The target is a conjugal transfer protein from Enterobacterales.

Target sequence: MKRICKGLIVIFTVSWLTAPAYASDPCASVLCLYGKAVGQGGGSECRSAEKDFFNILKKKKGNIRWSKTFDARKAFLNQCSTADPAAISKIMSKFGKIKG

Starting binder: DPDYTFRFMLNRKTGQIAIRERRSDGKRPRARQVKVPASEIERAEREMAALARRLAARYGLTLTVEPVGNSVFFLAANPDNARAALAAQ

Predicted structure:
């Protein structure tokens, strides 16, 4: 109880700030997509976080505008201040211009 | 619990931590964000690494630790899923 539970309690009870909840969570998308990019796919538990990213599509007359889609997806991930730009760039290089 | 997974991320410059965790009895992942003071960042990283190792050992998960820029990722997955993903690369 004390050794592992204490570690969890210390990290979670020493909560200095909490970010407000979002309708979609950019940090969840970073965590799941970075894992996917490095071969640690999250399976079903990452499905919603991946959909939040892949469903960002900029369209004109039914056609996907991939350069605008890329920019919108990158802007979404950049809302996660925990993520270093290098992590976001790796995600964008693999997934920025594809359907999920 | 074969379906338990976790993903942690720490920014070593800002002290921001993002956590995503799923338990097999819960269908929805738990997500949480925490910020630690600058003086606590190195301790927080050590405690997160220790916690990630203990959880991975307890639940039989493959743990990957990925530093990238100022961020470090602690990624744990079921070994069958991790092996399949590595083979696909």
């Amino acid at each position: 109880m004390k050794r592992i539970c204490k570690g969890l309690i210390v990290i979670f009870t020493v909560s200095w700030l909490t970010a407000p909840a979002y309708a979609s969570d950019p940090c969840a998308s970073v965590l799941c997509l970075y894992g996917k990019a490095v071969g640690q796919g999250g399976g079903s538990e990452c499905r919603s976080a991946e959909k939040d990213f892949f469903n960002i599509l900029k369209k004109k007359k039914g056609n996907i505008r991939w350069s605008k889609t890329f920019d919108a997806r990158k802007a979404f991930l950049n809302q996660c201040s925990t993520a270093d730009p290098a992590a976001i760039s790796k995600i964008m290089s693999k997934f920025g211009k594809i359907k999920g | 619990d074969p379906d338990y997974t976790f993903r942690f991320m720490l920014n070593r410059k800002t002290g921001q931590i993002a956590i995503r965790e799923r338990r097999s009895d819960g269908k929805r992942p738990r997500a949480r964000q925490v910020k630690v003071p600058a003086s606590e960042i190195e301790r927080a990283e050590r405690e997160m690494a220790a916690l990630a190792r203990r959880l991975a050992a307890r639940y039989g998960l493959t743990l990957t630790v990925e530093p990238v820029g100022n961020s470090v990722f602690f990624l744990a997955a079921n070994p069958d899923n991790a092996r399949a993903a590595l083979a696909a690369q």

None of these binders has been made or tested; all structures and binding effects are computed predictions.

As a result of V68Y, predicted affinity decreases sharply. On binder strand 4, valine rests against target Y34, A86 and A87. Tyrosine keeps those neighbors and reaches target K90, so it may simply be too bulky for the site. The starting design remains the incumbent.

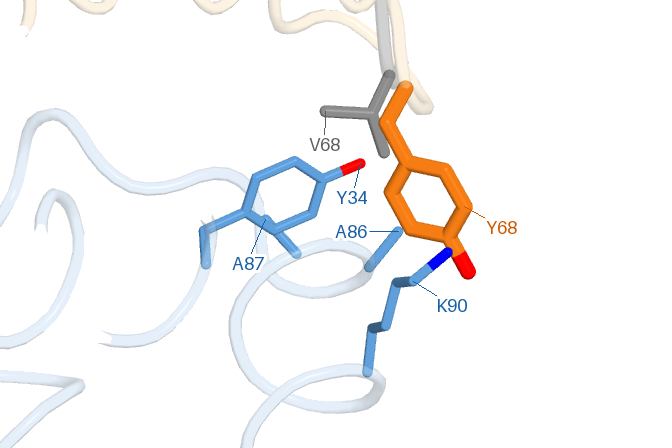
V68Y, with the old side chain in gray, the new one in orange, and target Y34, A86, A87 and K90 in blue. In every panel, a dashed line is a polar contact in that particular model; only those that persist from model to model count as bonds in the text.

Provided F73M is present, the binder's hold on the target is expected to loosen greatly. The ring on strand 5 lies against a hydrophobic patch of target V30, L31, Y34 and A87. The methionine design cannot be placed reliably, which suggests that a flexible chain is a poor substitute for that broad ring. F73 stays.

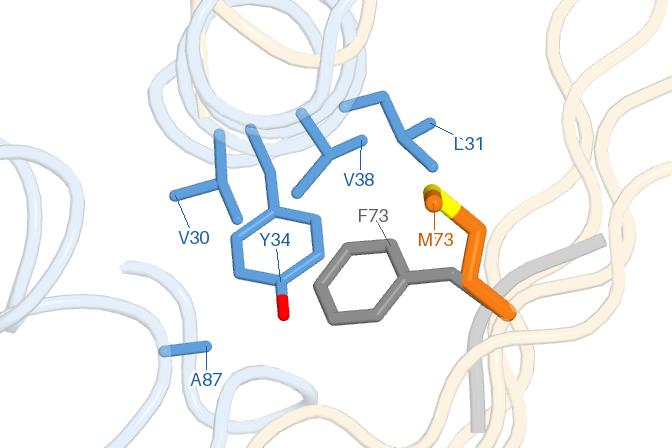
F73M laid onto the incumbent's pose, with target V30, L31, Y34 and A87.

Swapping in R32F is predicted to leave a weaker binder. Arginine on strand 3 touches target F12, whereas phenylalanine meets target I11. Other contacts lapse, including binder R20 with target C32 and binder L75 with target Q40, perhaps outweighing the new hydrophobic pairing. The substitution is dropped.

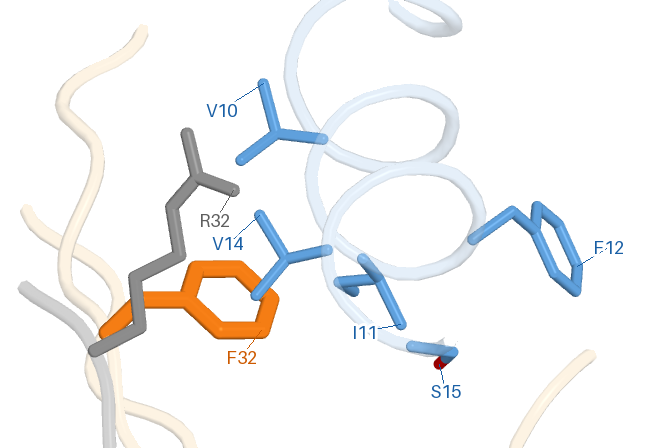
R32F beside target I11 and F12.

With R7Q, computed affinity holds about level. Arginine on strand 1 lies along target L31, C32 and C46 and hydrogen-bonds to the backbone of Q40 and G41. Glutamine reaches only target L31, touching it and bonding to its backbone. New salt bridges, from binder R20 to target E45 and binder R28 to target D52, may compensate. The incumbent stands.

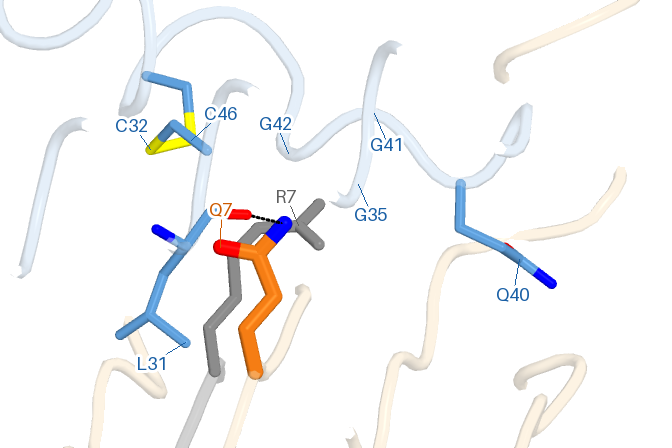
R7Q with target L31, C32, Q40, G41 and C46.

When N11S, R22H and V68F are present together, the modelled hold loosens greatly. Serine on strand 1 loses the hydrogen bond to the target's T82 backbone, and histidine in a loop loses the one to target S44. Binder F68 reaches target K90, as tyrosine does. Either lost bonds or added bulk could be responsible, and none of the substitutions is kept.

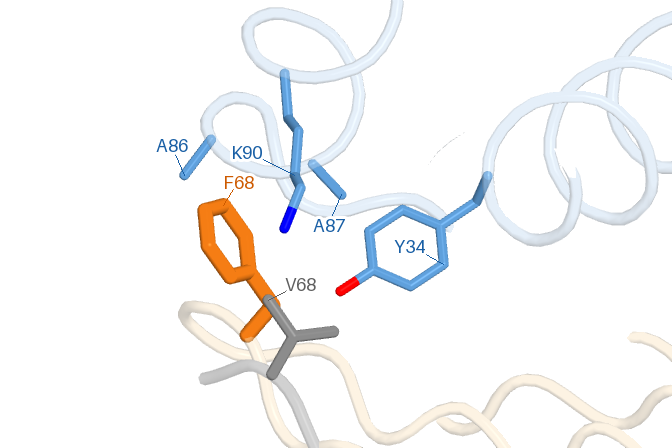
V68F with target Y34, A86, A87 and K90.

Swapping in Q16N, Q33T and G69N gives a weaker predicted binder. The shorter N16 on strand 2 gives up a hydrogen bond to target S81, while T33 on strand 3 trades target A19 and C27 for T82. In a binder loop, N69 gains a hydrogen bond to target D84. The pose also shifts and binder N11 leaves target T82, so no single cause emerges. The design is set aside.

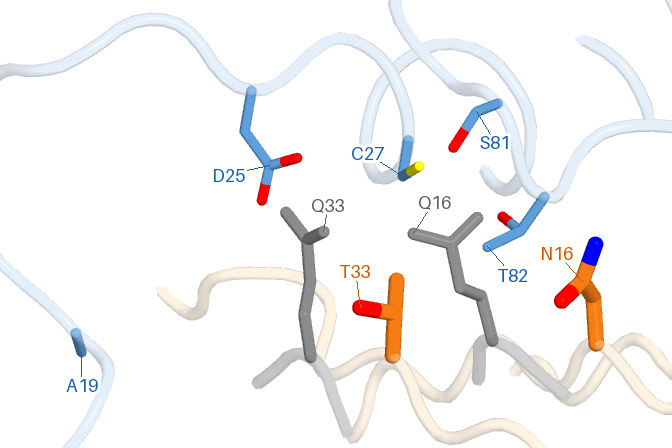
Q33T and Q16N with target A19, C27, S81 and T82.

As a result of R22K and V68R, predicted affinity falls steeply. In the incumbent, R22 contacts target S44 and E45, and V68 sits against target Y34, A86 and A87. The new design has no dependable pose. A long, charged chain plausibly suits the valine's site poorly, though the lysine may contribute. Both are dropped.

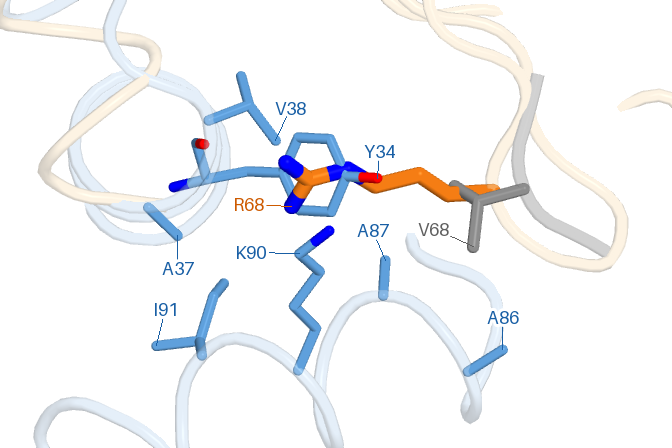
V68R laid onto the incumbent's pose, with target Y34, A86, A87 and K90.

Provided R32A, V68T and G69A are present, the hold is predicted to loosen greatly. These alter the binder's contact with target F12, its valine beside target Y34, and a loop glycine near target D84. Threonine adds polarity and replacing glycine restricts the backbone, but without a trustworthy pose these explanations are guesses. The incumbent is unchanged.

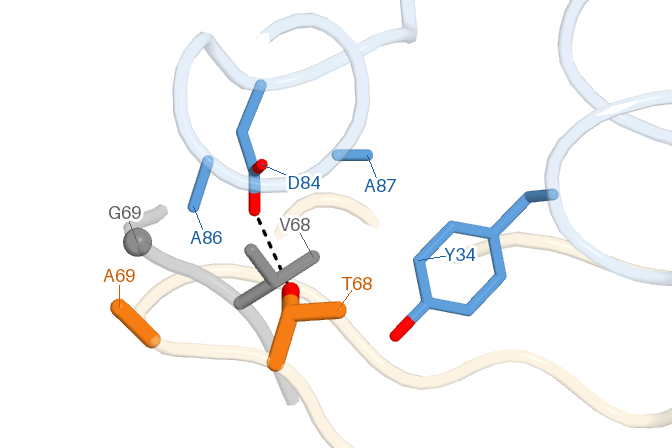
V68T and G69A with target Y34, D84, A86 and A87.

Swapping in A31L is expected to leave a stronger binder. Alanine on strand 3 only grazes target D25, while the longer leucine settles against it. Binder N70 also gains a hydrogen bond to target D84, although binder A18 loses target C27 and T82. Leucine probably fills space that alanine leaves open. This design becomes the incumbent.

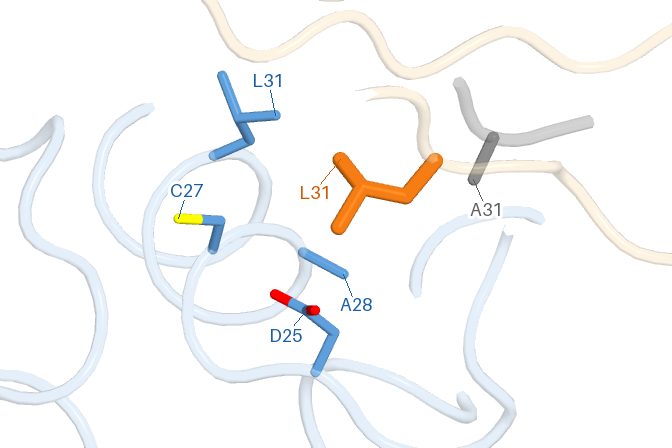
Binder A31L with target D25, C27, A28 and L31.

Following R7Y, L31F and E47S, computed affinity decreases sharply. Binder Y7 keeps arginine's packing partners and bonds to the target backbone from Q40 to G42. Binder F31 spreads across target D25, C27, A28 and L31, and position 47 on helix 1 has no lasting contact before or after. Beyond the loss of binder N70's new bond, the contacts do not explain the decline. None of these is kept.

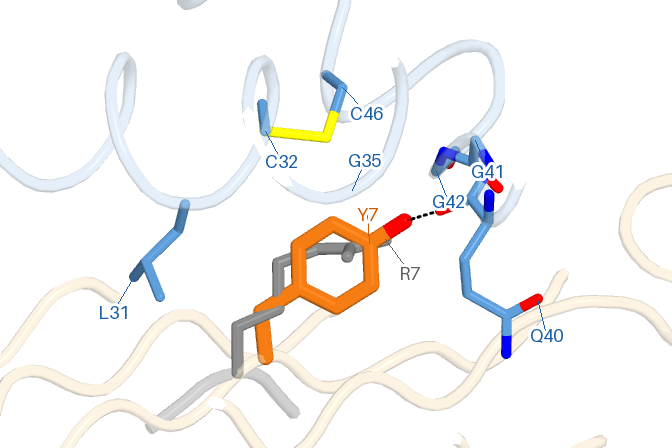
R7Y with target L31, C32, Q40, G41, G42 and C46.

With R7L and G69A present, the predicted hold loosens greatly. Leucine still touches target L31 and C32 but loses C46 and the Q40 backbone bond. Near A69, binder N70 and S71 lose hydrogen bonds to the target's T82–D84 loop, hinting that glycine helps shape this stretch of the binder. The two effects cannot be separated, and the incumbent stays.

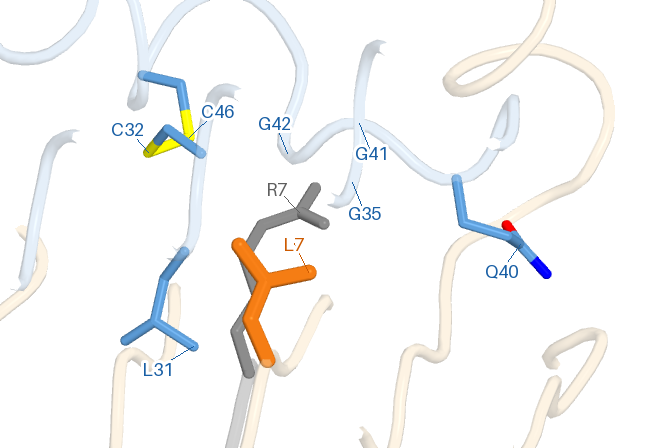
R7L with target L31, C32, Q40 and C46.

Swapping in N81E is predicted to leave an about equally good binder. On helix 2, asparagine skims target G41 and G42, and glutamate skims G42 and G43. Such slight contact with glycines seems to offer the charge no partner. The substitution is not carried forward.

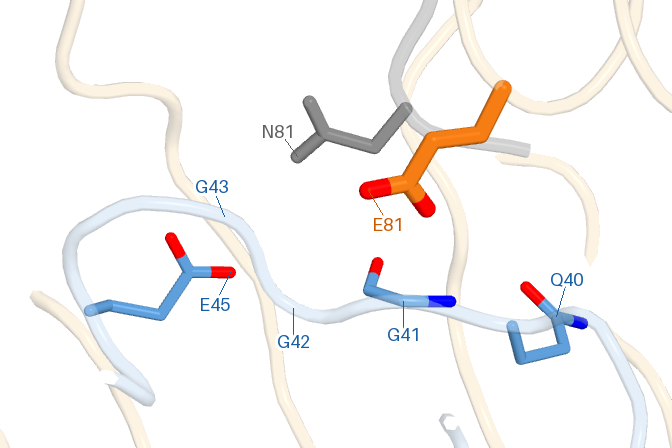
N81E near target G41, G42 and G43.

After I17V and Q33L, predicted affinity roughly holds. Position 17 on strand 2 only brushes target T82 either way. Binder L33 keeps target C27 and adds Y22, but binder R20 loses target C32 and binder A85 loses target G39, possibly cancelling the gain. The incumbent stands.

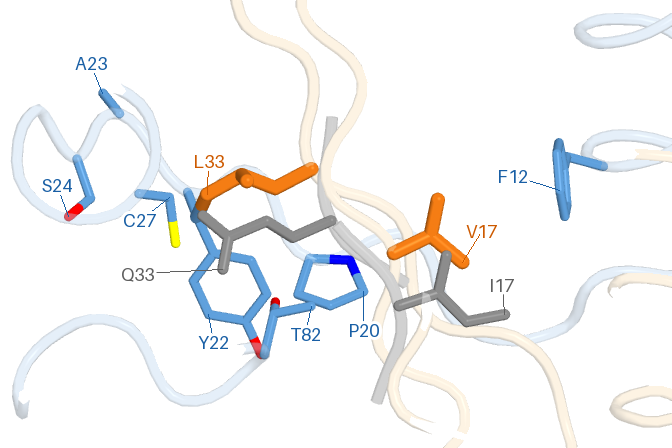
Q33L and I17V with target Y22, C27 and T82.

Provided F73V is present, the hold is expected to loosen greatly. Valine is probably too short to cover target V30, L31, Y34 and A87 as phenylalanine does, and no reliable pose emerges. Taken with F73M, this suggests that the patch needs the ring's size and shape as well as hydrophobicity. F73 is retained.

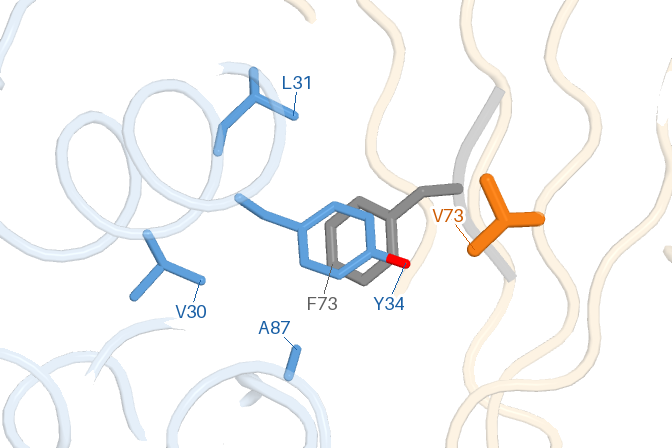
F73V with target V30, L31, Y34 and A87.

Swapping in R7F and F8R leaves a stronger predicted binder. On strand 1, F7 forgoes the backbone hydrogen bond and lies against target L31, C32, Q40, G42 and C46, while binder M9 gains target C27. Position 8 hardly meets target L31 in either form. A flat ring plausibly suits this largely nonpolar surface, but neither substitution is tried alone, and the R7Y combination shows that a ring is no guarantee. Both enter the incumbent.

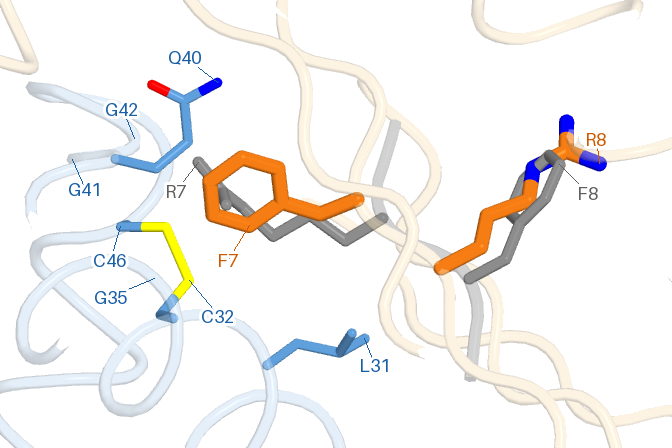
R7F and F8R with target L31, C32, Q40, G42 and C46.

As a result of Q16E, R20L and L86R, modelled affinity increases. Binder E16 keeps the hydrogen bond to target S81 and adds bonds to the side chain and backbone of T82. On helix 2, R86 adds a bond to the target's G39 backbone. On strand 2, L20 largely withdraws from arginine's partners, target L31, C32 and E45. The new polar contacts may outweigh that loss, though credit cannot be divided. This design becomes the incumbent.

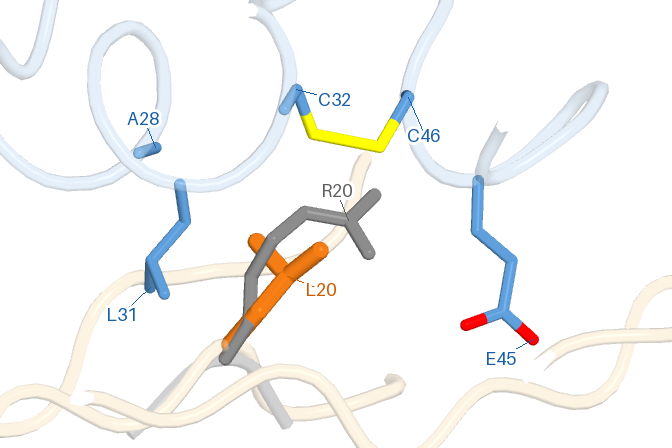
R20L with target A28, L31, C32, E45 and C46.

Once R8W is present, the predicted hold loosens. Neither side chain does more than graze target L31, so the effect is probably indirect. Binder D3 loses its hydrogen bond to target S44, binder M9 loses target C27, and binder L31 exchanges target D25 for A23. R8 stays.

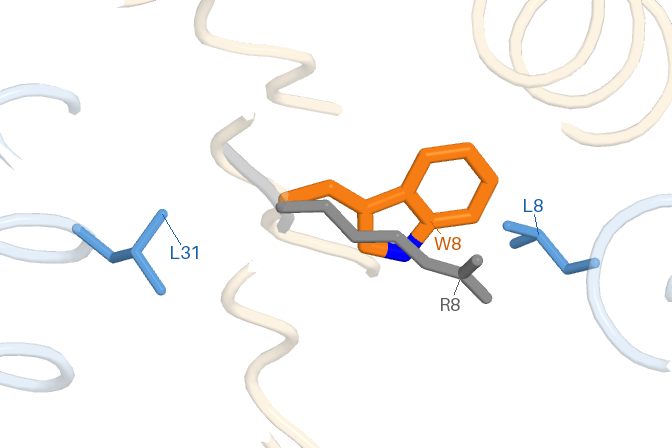
R8W, with the incumbent laid onto the new pose, near target L8 and L31.

The best design overall carries R7F, F8R, Q16E, R20L, A31L and L86R, and is predicted to bind far better than the start, with a confidently modelled interface.

Final binder: DPDYTFFRMLNRKTGEIAILERRSDGKRPRLRQVKVPASEIERAEREMAALARRLAARYGLTLTVEPVGNSVFFLAANPDNARAARAAQ

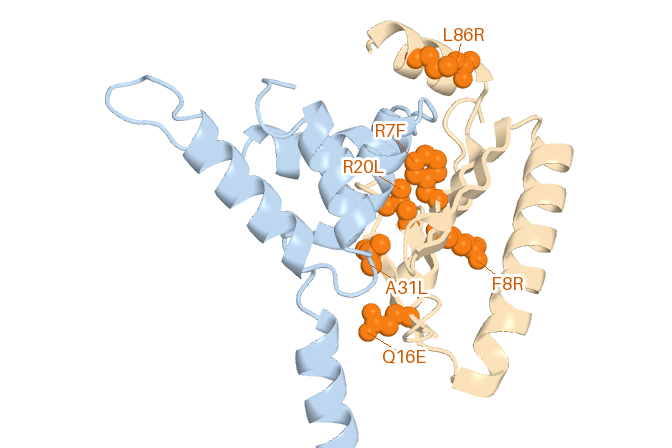
The final complex, with the target in pale blue, the binder in pale orange and side chains that differ from the start as orange spheres.

The predictions favor a hydrophobic strand face laid over the target's V30, L31, C32 and Y34. On the binder, that means phenylalanine at 73, a compact valine at 68, and F7 paired with R8, alongside M9, which is never varied. Leucine at binder position 31 extends this face toward target D25, C27 and A28.

Around that core, they favor polar side chains that bond to target loops: binder N11, E16 and S71 at target S81–D84, and binder R86 at target G39, with E16 and R86 supported only as a set with L20. Binder R22, R28 and E66 add salt bridges to target E45, D52 and K90, respectively.

The predictions disfavor methionine or valine at binder position 73, tyrosine at 68, phenylalanine at 32 and tryptophan at 8. Other replacements of V68, and those of G69, also fare poorly, though only combined substitutions provide that evidence.